# Fitting a nanobody to a spore coat protein U domain

The surface this nanobody covers is a patch of strands and adjoining loops, mixing hydrophobic side chains, exposed backbone and charged groups. It belongs to a spore coat protein U domain-containing protein from *Nitratireductor* sp. All structures and outcomes here are computed, not measured.

Target sequence: MFGNSNRGSGRKITAALSALAVSLTFSSPASAKTFEVSAGKPTVLFAIGRYDQNSCTSGRQPKYTLKQPEHGKLSVISHAVKLEKGPCKGKTMTPLWVIYHPSGGYRGRATGSISYTDYYYGDGSGVPRSRNETIILNIK

Starting nanobody: QVQLVESGGGLVRTGGSLRLSCAASGSSSDYIIWKWYRQAPGLQREWIATIFSGRPTEYASSVEGRFTGSRENEETVYLYLNNLEPEDTAVYYCEVFDLSDNRSYWGQGTQVTVSS

This is the structural model for those sequences.
Amino acid sequence: MFGNSNRGSGRKITAALSALAVSLTFSSPASAKTFEVSAGKPTVLFAIGRYDQNSCTSGRQPKYTLKQPEHGKLSVISHAVKLEKGPCKGKTMTPLWVIYHPSGGYRGRATGSISYTDYYYGDGSGVPRSRNETIILNIK
Amino acid sequence: QVQLVESGGGLVRTGGSLRLSCAASGSSSDYIIWKWYRQAPGLQREWIATIFSGRPTEYASSVEGRFTGSRENEETVYLYLNNLEPEDTAVYYCEVFDLSDNRSYWGQGTQVTVSS
């Protein structure tokens, strides 16, 4: 599941492959995700993190930076999941989960983001992948 | 600190339906991830569904299309079991993740028995 979310979660098609963040930033590799969230309770948005399908081990947990929305707050938690599909079925992985916390009863639109570096292997070897996800919140 | 109570199990004939409930009690309202498991005698526990705050429910392939998980409110989730078969006989367990203390809690389970 979260291995696919790293590739397929954005609606925008990134024009850059791999280290094309090196493409001097003329094309934005950023993607945006829109979430319908509650004004009254926390909402789980998505998970970040990778795993190696050959050894069935988690990559190093991502390093990340949050840009907070104008309304509410984003947080990141570690929460284990059991893989139920693919070559690593039955293995437990521990991605980071992005959580929205409402405040003040605000209803409307807000925008935050998360920048993070994915690691493919637990020891940090391999080519890490940098990502920036714009988080658009429709708060109801 | 959080108590989970599953209910709604019972004896039902093949092809029948049941609704299981899982209710949390405690001072928290930050229950953001709920999971259903089942365990038949002599077998390992099997994950069957994950119910998120704000995301679509995920199901094990063994129950997808027959079982439906839903969130009733901040403290209660349901699992609807349809088209039950004898192989669905198990104790059904609920787990909740409480964001406020970063811990998971388990219920004691509810028995589902499907007769032929």

Numbering is sequential along each chain, with no antibody scheme. Residues belong to the binder unless marked as the target's.

## 1. F52Y+S104D

Is F52Y+S104D worth making in the starting design?

Result: Probably, yes. A gain in binding is predicted, and both changes carry forward. In CDR3, D104 hydrogen-bonds to target H79, which serine only grazes. In CDR2, Y52 merely brushes target V44 and W97, where phenylalanine packs.

Elsewhere, K35 trades a hydrogen bond to target A80's backbone for a salt bridge with target E84. Y37 also bonds to that glutamate and W47 meets target K85, while I32 and I33 leave target I99 and H79, respectively. The new polar contacts may explain the gain, but neither change can be credited alone.

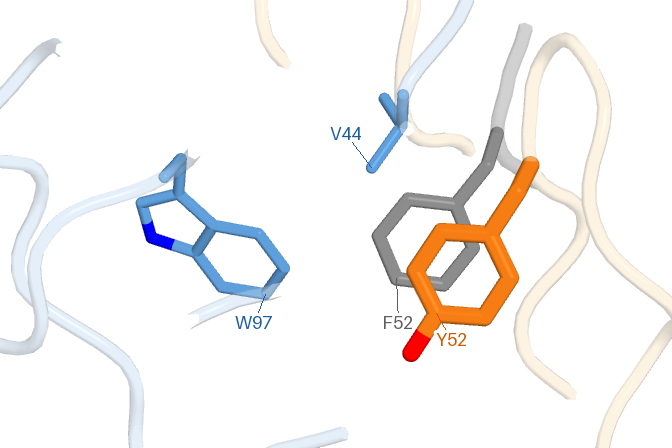
F52Y beside target V44 and W97, with the old side chain gray, the new one orange and target residues blue. Each close-up shows one of several predicted models, with close polar atoms joined by dashes; the discussion ignores those that don't recur across predictions.

## 2. I33P+G54D

Does I33P+G54D hurt binding?

Result: Yes, predicted binding suffers severely. Beforehand, I33 in CDR1 rests on target W97, and G54 in CDR2 skims target E36, T43 and V44. The variant has no reliable placement. Proline may distort the backbone, or aspartate may crowd the site and repel target E36.

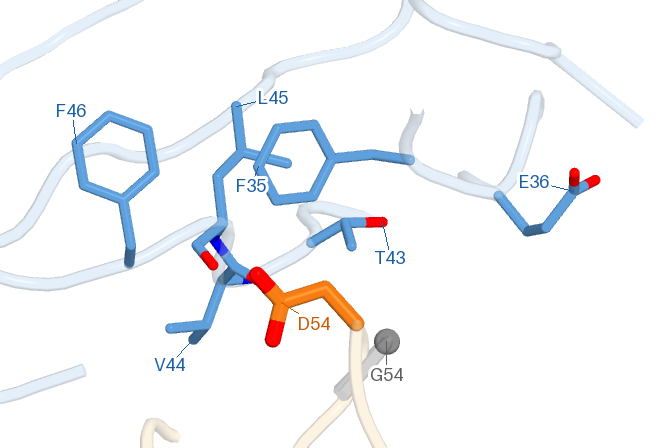
G54D laid onto the earlier pose, near target E36, T43 and V44.

## 3. S53R+D101G

Is S53R+D101G affinity-enhancing, affinity-reducing or neutral?

Result: Affinity-reducing, by prediction. S53 hydrogen-bonds to the backbone of target P42 and V44. Arginine keeps only the first bond and lies against target K41 and P42, while S29 gains a bond to that lysine. Lost backbone pairing and neighbouring positive charges may be costly. Position 101 has no lasting contact either way, though glycine could loosen CDR3.

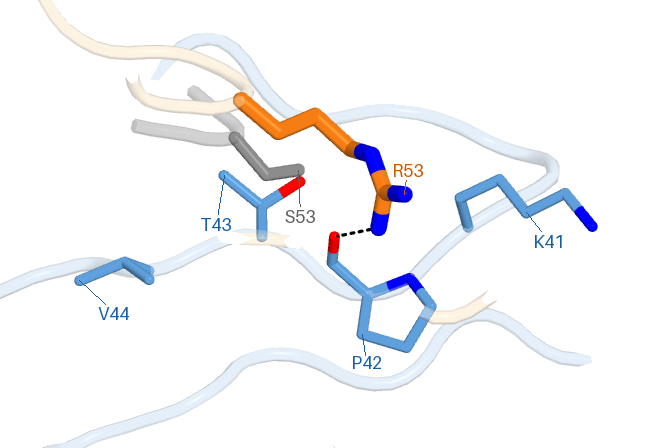
S53R beside target K41, P42, T43 and V44.

## 4. Y31F

Relative to the best design so far, would Y31F raise or lower binding?

Result: Neither; binding is expected to stay about the same, and Y31 is retained. Neither ring steadily touches the target from this CDR1 position, so the hydroxyl seems dispensable.

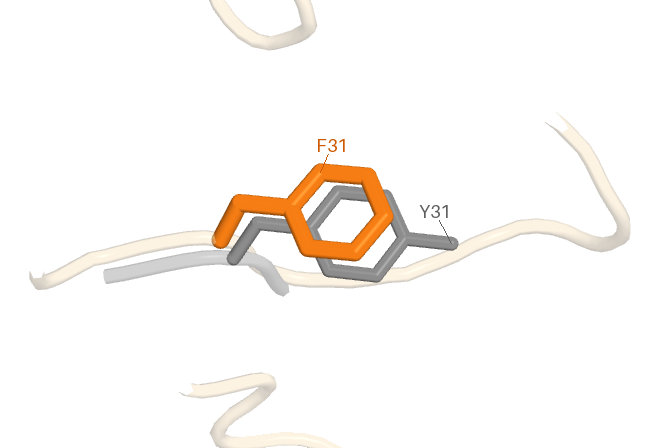
Y31F, with no target residue near enough to draw.

## 5. I33L

Is I33L worth trying?

Result: Probably not; binding is predicted to fall. Both isomers rest on target W97. However, S53 loses its bonds to target P42 and V44, settling against target T43, and R55 comes away from target V44. The different branching may nudge CDR2 out of place.

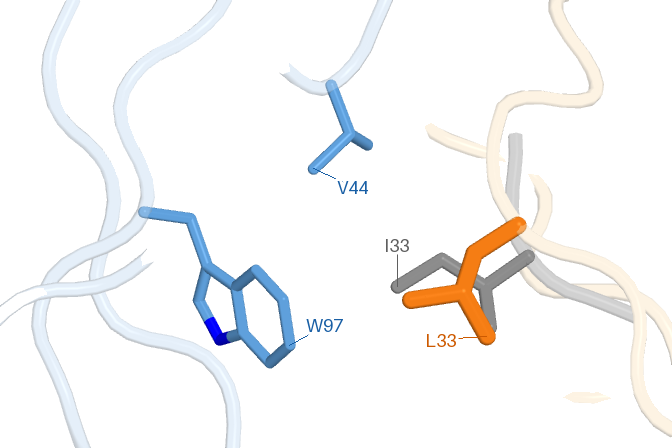
I33L beside target V44 and W97.

## 6. R55K+L99T

Would R55K+L99T harm binding?

Result: Yes, a large loss is predicted. R55 normally lies on target V44 and bonds to target L45's backbone, while L99 in CDR3 covers target P42 and I77. No dependable binding mode emerges. Lysine keeps the charge but lacks arginine's flat tip, and threonine offers less hydrophobic surface; either could matter.

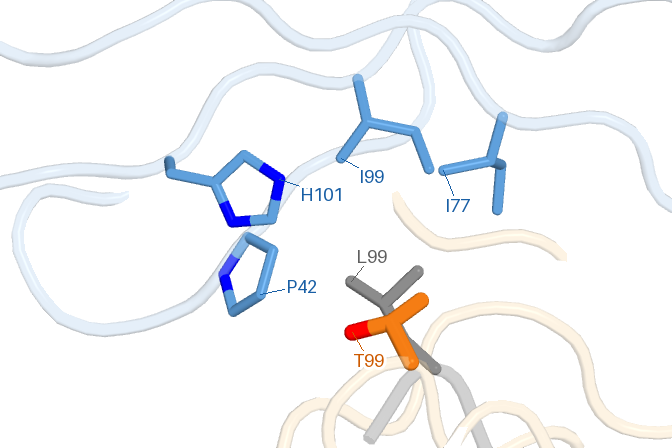
L99T among target P42, I77, I99 and H101.

## 7. G54T+L99Y

How would you classify the effect of G54T+L99Y on affinity?

Result: Strongly affinity-reducing, as modelled. The variant cannot be placed with confidence. Threonine may not fit where glycine skims the target, or tyrosine may be too bulky for leucine's spot against target P42 and I77.

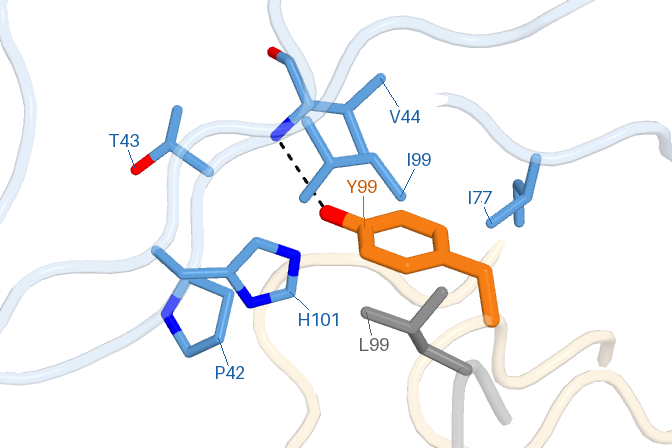
L99Y near target P42, V44, I77, I99 and H101.

## 8. R55H+Y59D

Should R55H+Y59D raise or lower binding?

Result: Lower it, the prediction says. Histidine preserves arginine's contacts and adds a bond to target V44's backbone, but S53 loses its own bond there. D59, also in CDR2, lacks tyrosine's backbone bond to target K85. These losses may outweigh the addition.

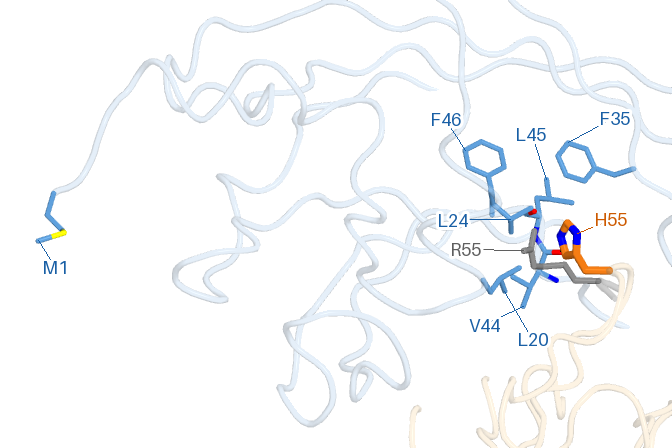
R55H near target F35, V44, L45 and F46.

## 9. D98S

Is D98S worth adopting?

Result: Not for binding; no real difference is expected, so D98 stays. Although its CDR3 neighbours both touch the target, neither aspartate nor serine does so consistently.

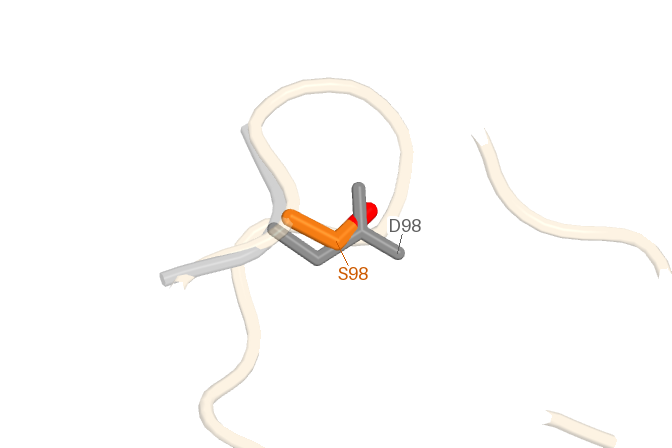
D98S, with no target residue within drawing range.

## 10. R55W+F97L

Does binding suffer with R55W+F97L?

Result: Yes, it is predicted to weaken. Tryptophan spreads across target V44, L45 and F46 and keeps the backbone bond. Leucine at 97 retains target H79 but loses target I77. Contacts appear elsewhere, including an N102 bond to target S78's backbone, yet K35 and Y37 both release target E84. The extra packing may not repay that polar loss.

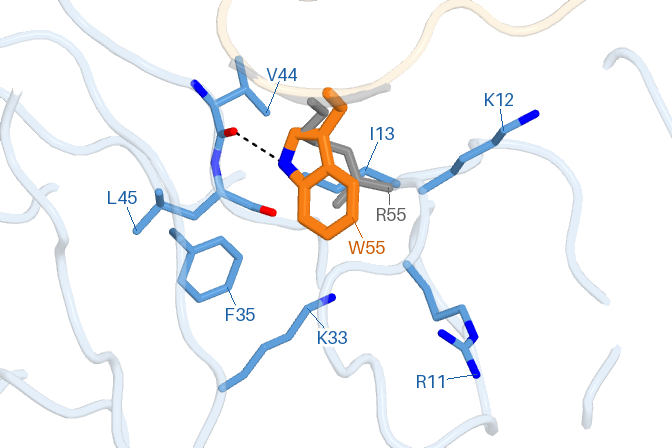
R55W near target K33, F35, V44 and L45.

## 11. D30F

Does D30F count as enhancing, reducing or neutral for affinity?

Result: Reducing, by computation. Both side chains sit against target P42 from CDR1, so the contacts do not explain the decline.

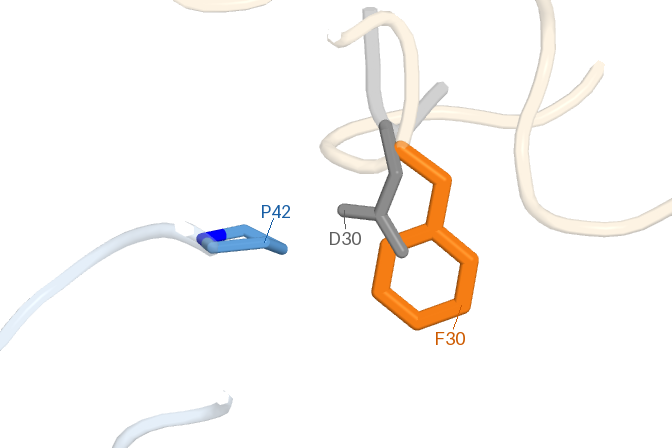
D30F beside target P42.

## 12. S53V+Y59D

Which way would S53V+Y59D move binding?

Result: Down, according to the prediction. Valine keeps the backbone pairing with target V44 but loses the bond to target P42, plausibly for want of a hydroxyl. D59 again gives up the bond to target K85. Either loss could be responsible.

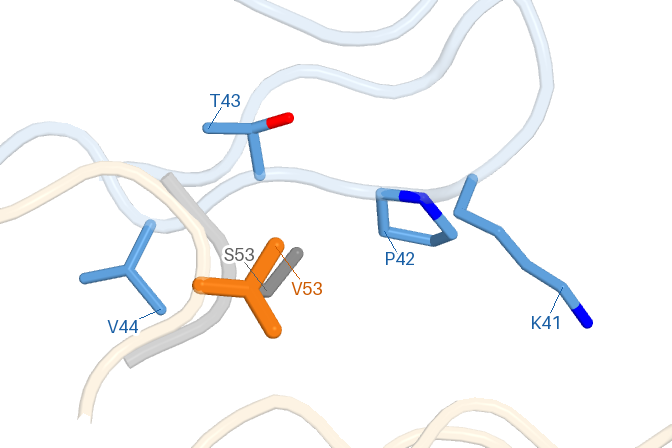
S53V beside target K41, P42, T43 and V44.

## 13. F97L+L99R

Is F97L+L99R worth ordering?

Result: Probably not; predicted binding falls steeply. The original pair covers target P42, I77 and H79, whereas the variant finds no convincing fit. Putting a charge on this largely hydrophobic patch, beside a smaller residue at 97, is a plausible cause.

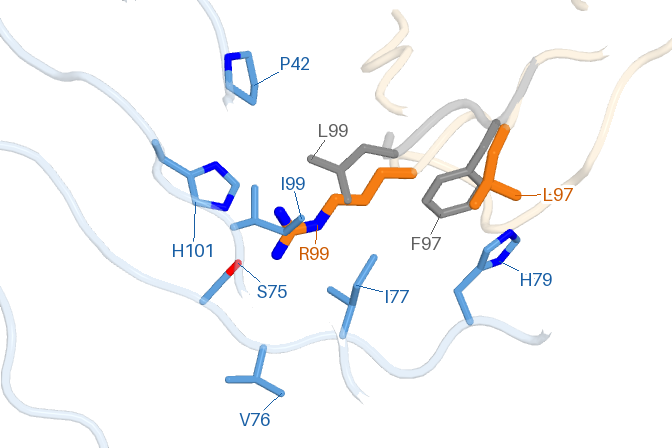
F97L+L99R laid onto the earlier pose, near target P42, I77, H79 and H101.

## 14. Y52G

Does Y52G cost any binding?

Result: Yes, a loss is expected. Glycine removes tyrosine's light touch on target V44 and W97. S53 also loses both bonds to the target backbone, and R55 leaves target V44. Although F97 gains target W97 and N102 bonds to target S78, the ring at 52 may be needed to brace CDR2.

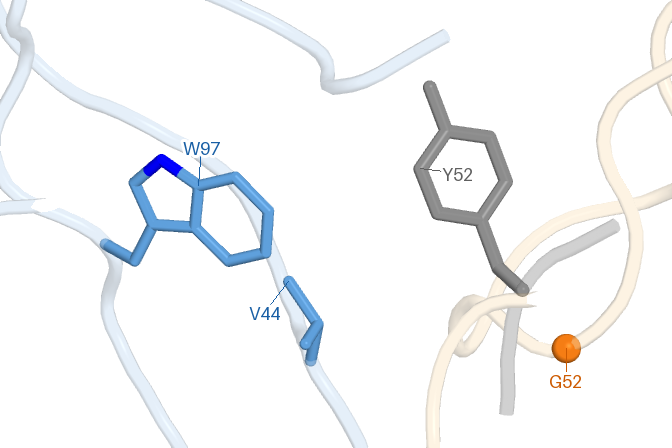
Y52G beside target V44 and W97.

## 15. K35W

Where does K35W belong: affinity-enhancing, affinity-reducing or neutral?

Result: Affinity-reducing, by a wide predicted margin. No trustworthy pose remains. Tryptophan cannot replace lysine's salt bridge from CDR1 to target E84, and its bulk may obstruct the interface.

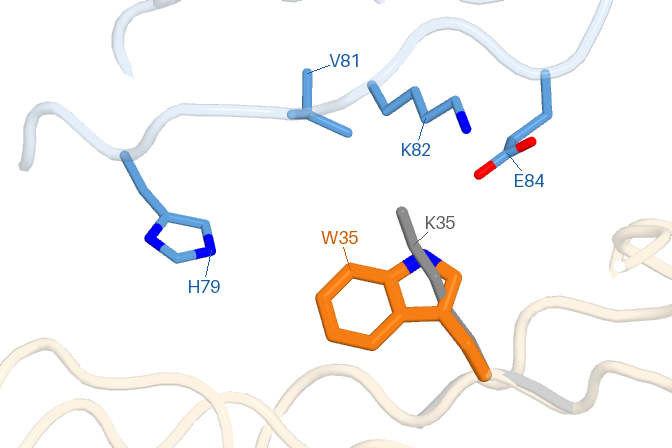
K35W laid onto the earlier pose, near target H79, V81, K82 and E84.

## 16. Y52F+R55S

Would you expect Y52F+R55S to raise or lower binding?

Result: Lower binding is predicted. The restored phenylalanine rests on target W97, but serine hardly reaches target V44 and L45, and S53 loses its backbone pairing. Arginine's reach may help seat CDR2, though this variant cannot separate the two changes.

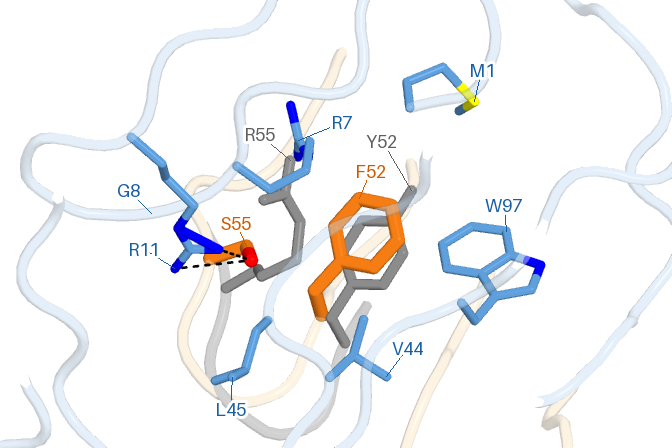
Y52F+R55S near target V44, L45 and W97.

## 17. F97M

Is F97M worth a try?

Result: Probably, yes. Binding is predicted to improve, and the change carries forward. Methionine keeps target H79 and gives up target I77, while N102 gains a bond to target S78's backbone. A flexible side chain may let CDR3 settle better. That bond also appears in variants predicted to be weaker, so it is no guarantee.

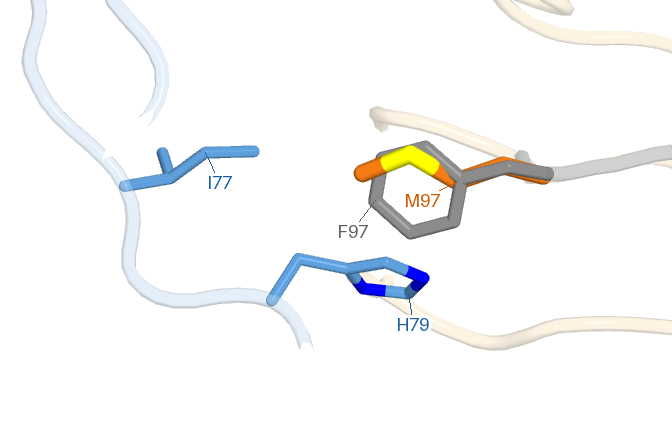
F97M beside target I77 and H79.

## 18. I33L

With M97 in place, does I33L hurt binding?

Result: Yes, and the predicted loss is large. Leucine still meets target W97, and I32 gains target P42, but S53's backbone pairing and R55's packing with target V44 disappear again. The repetition suggests that isoleucine's shape helps position CDR2.

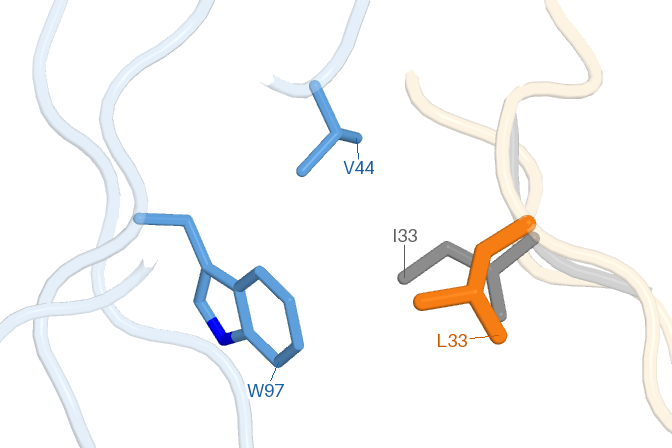
I33L near target V44 and W97.

## The resulting design

The best design overall is variant 17, carrying F52Y+F97M+S104D. Its predicted binding is far better than the starting design's, with moderate confidence in the modelled interface.

Final sequence: QVQLVESGGGLVRTGGSLRLSCAASGSSSDYIIWKWYRQAPGLQREWIATIYSGRPTEYASSVEGRFTGSRENEETVYLYLNNLEPEDTAVYYCEVMDLSDNRDYWGQGTQVTVSS

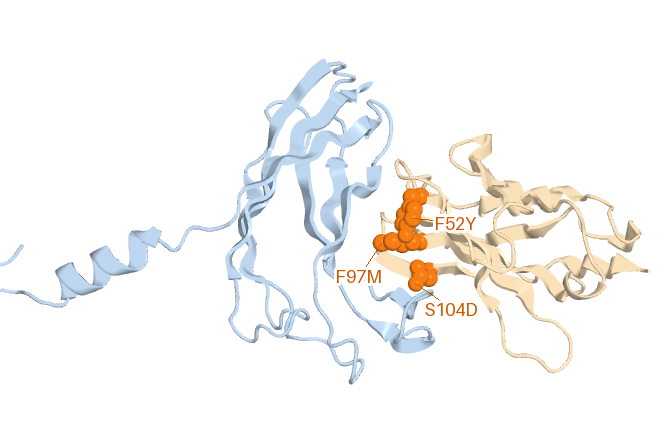
The final complex, with the target pale blue, the binder pale orange and side chains that differ from the start as orange spheres.

## What this target wants

The predictions favor a CDR2 seated along the backbone of target P42, V44 and L45, with serine at 53 and arginine at 55. Isoleucine at 33, resting on target W97, and an aromatic ring at 52 appear to support that fit.

They also favor polar partners: K35 and Y37 for target E84, and N102 and D104 for target H79. Methionine suits position 97, against that histidine, while L99 covers target P42 and Y59's backbone bonds to target K85.

They disfavor phenylalanine at 30, leucine at 33, tryptophan at 35 and glycine at 52. Replacing S53, G54, R55, Y59 or L99 also looks risky, especially the tiny G54 and hydrophobic L99, although that evidence comes entirely from paired changes.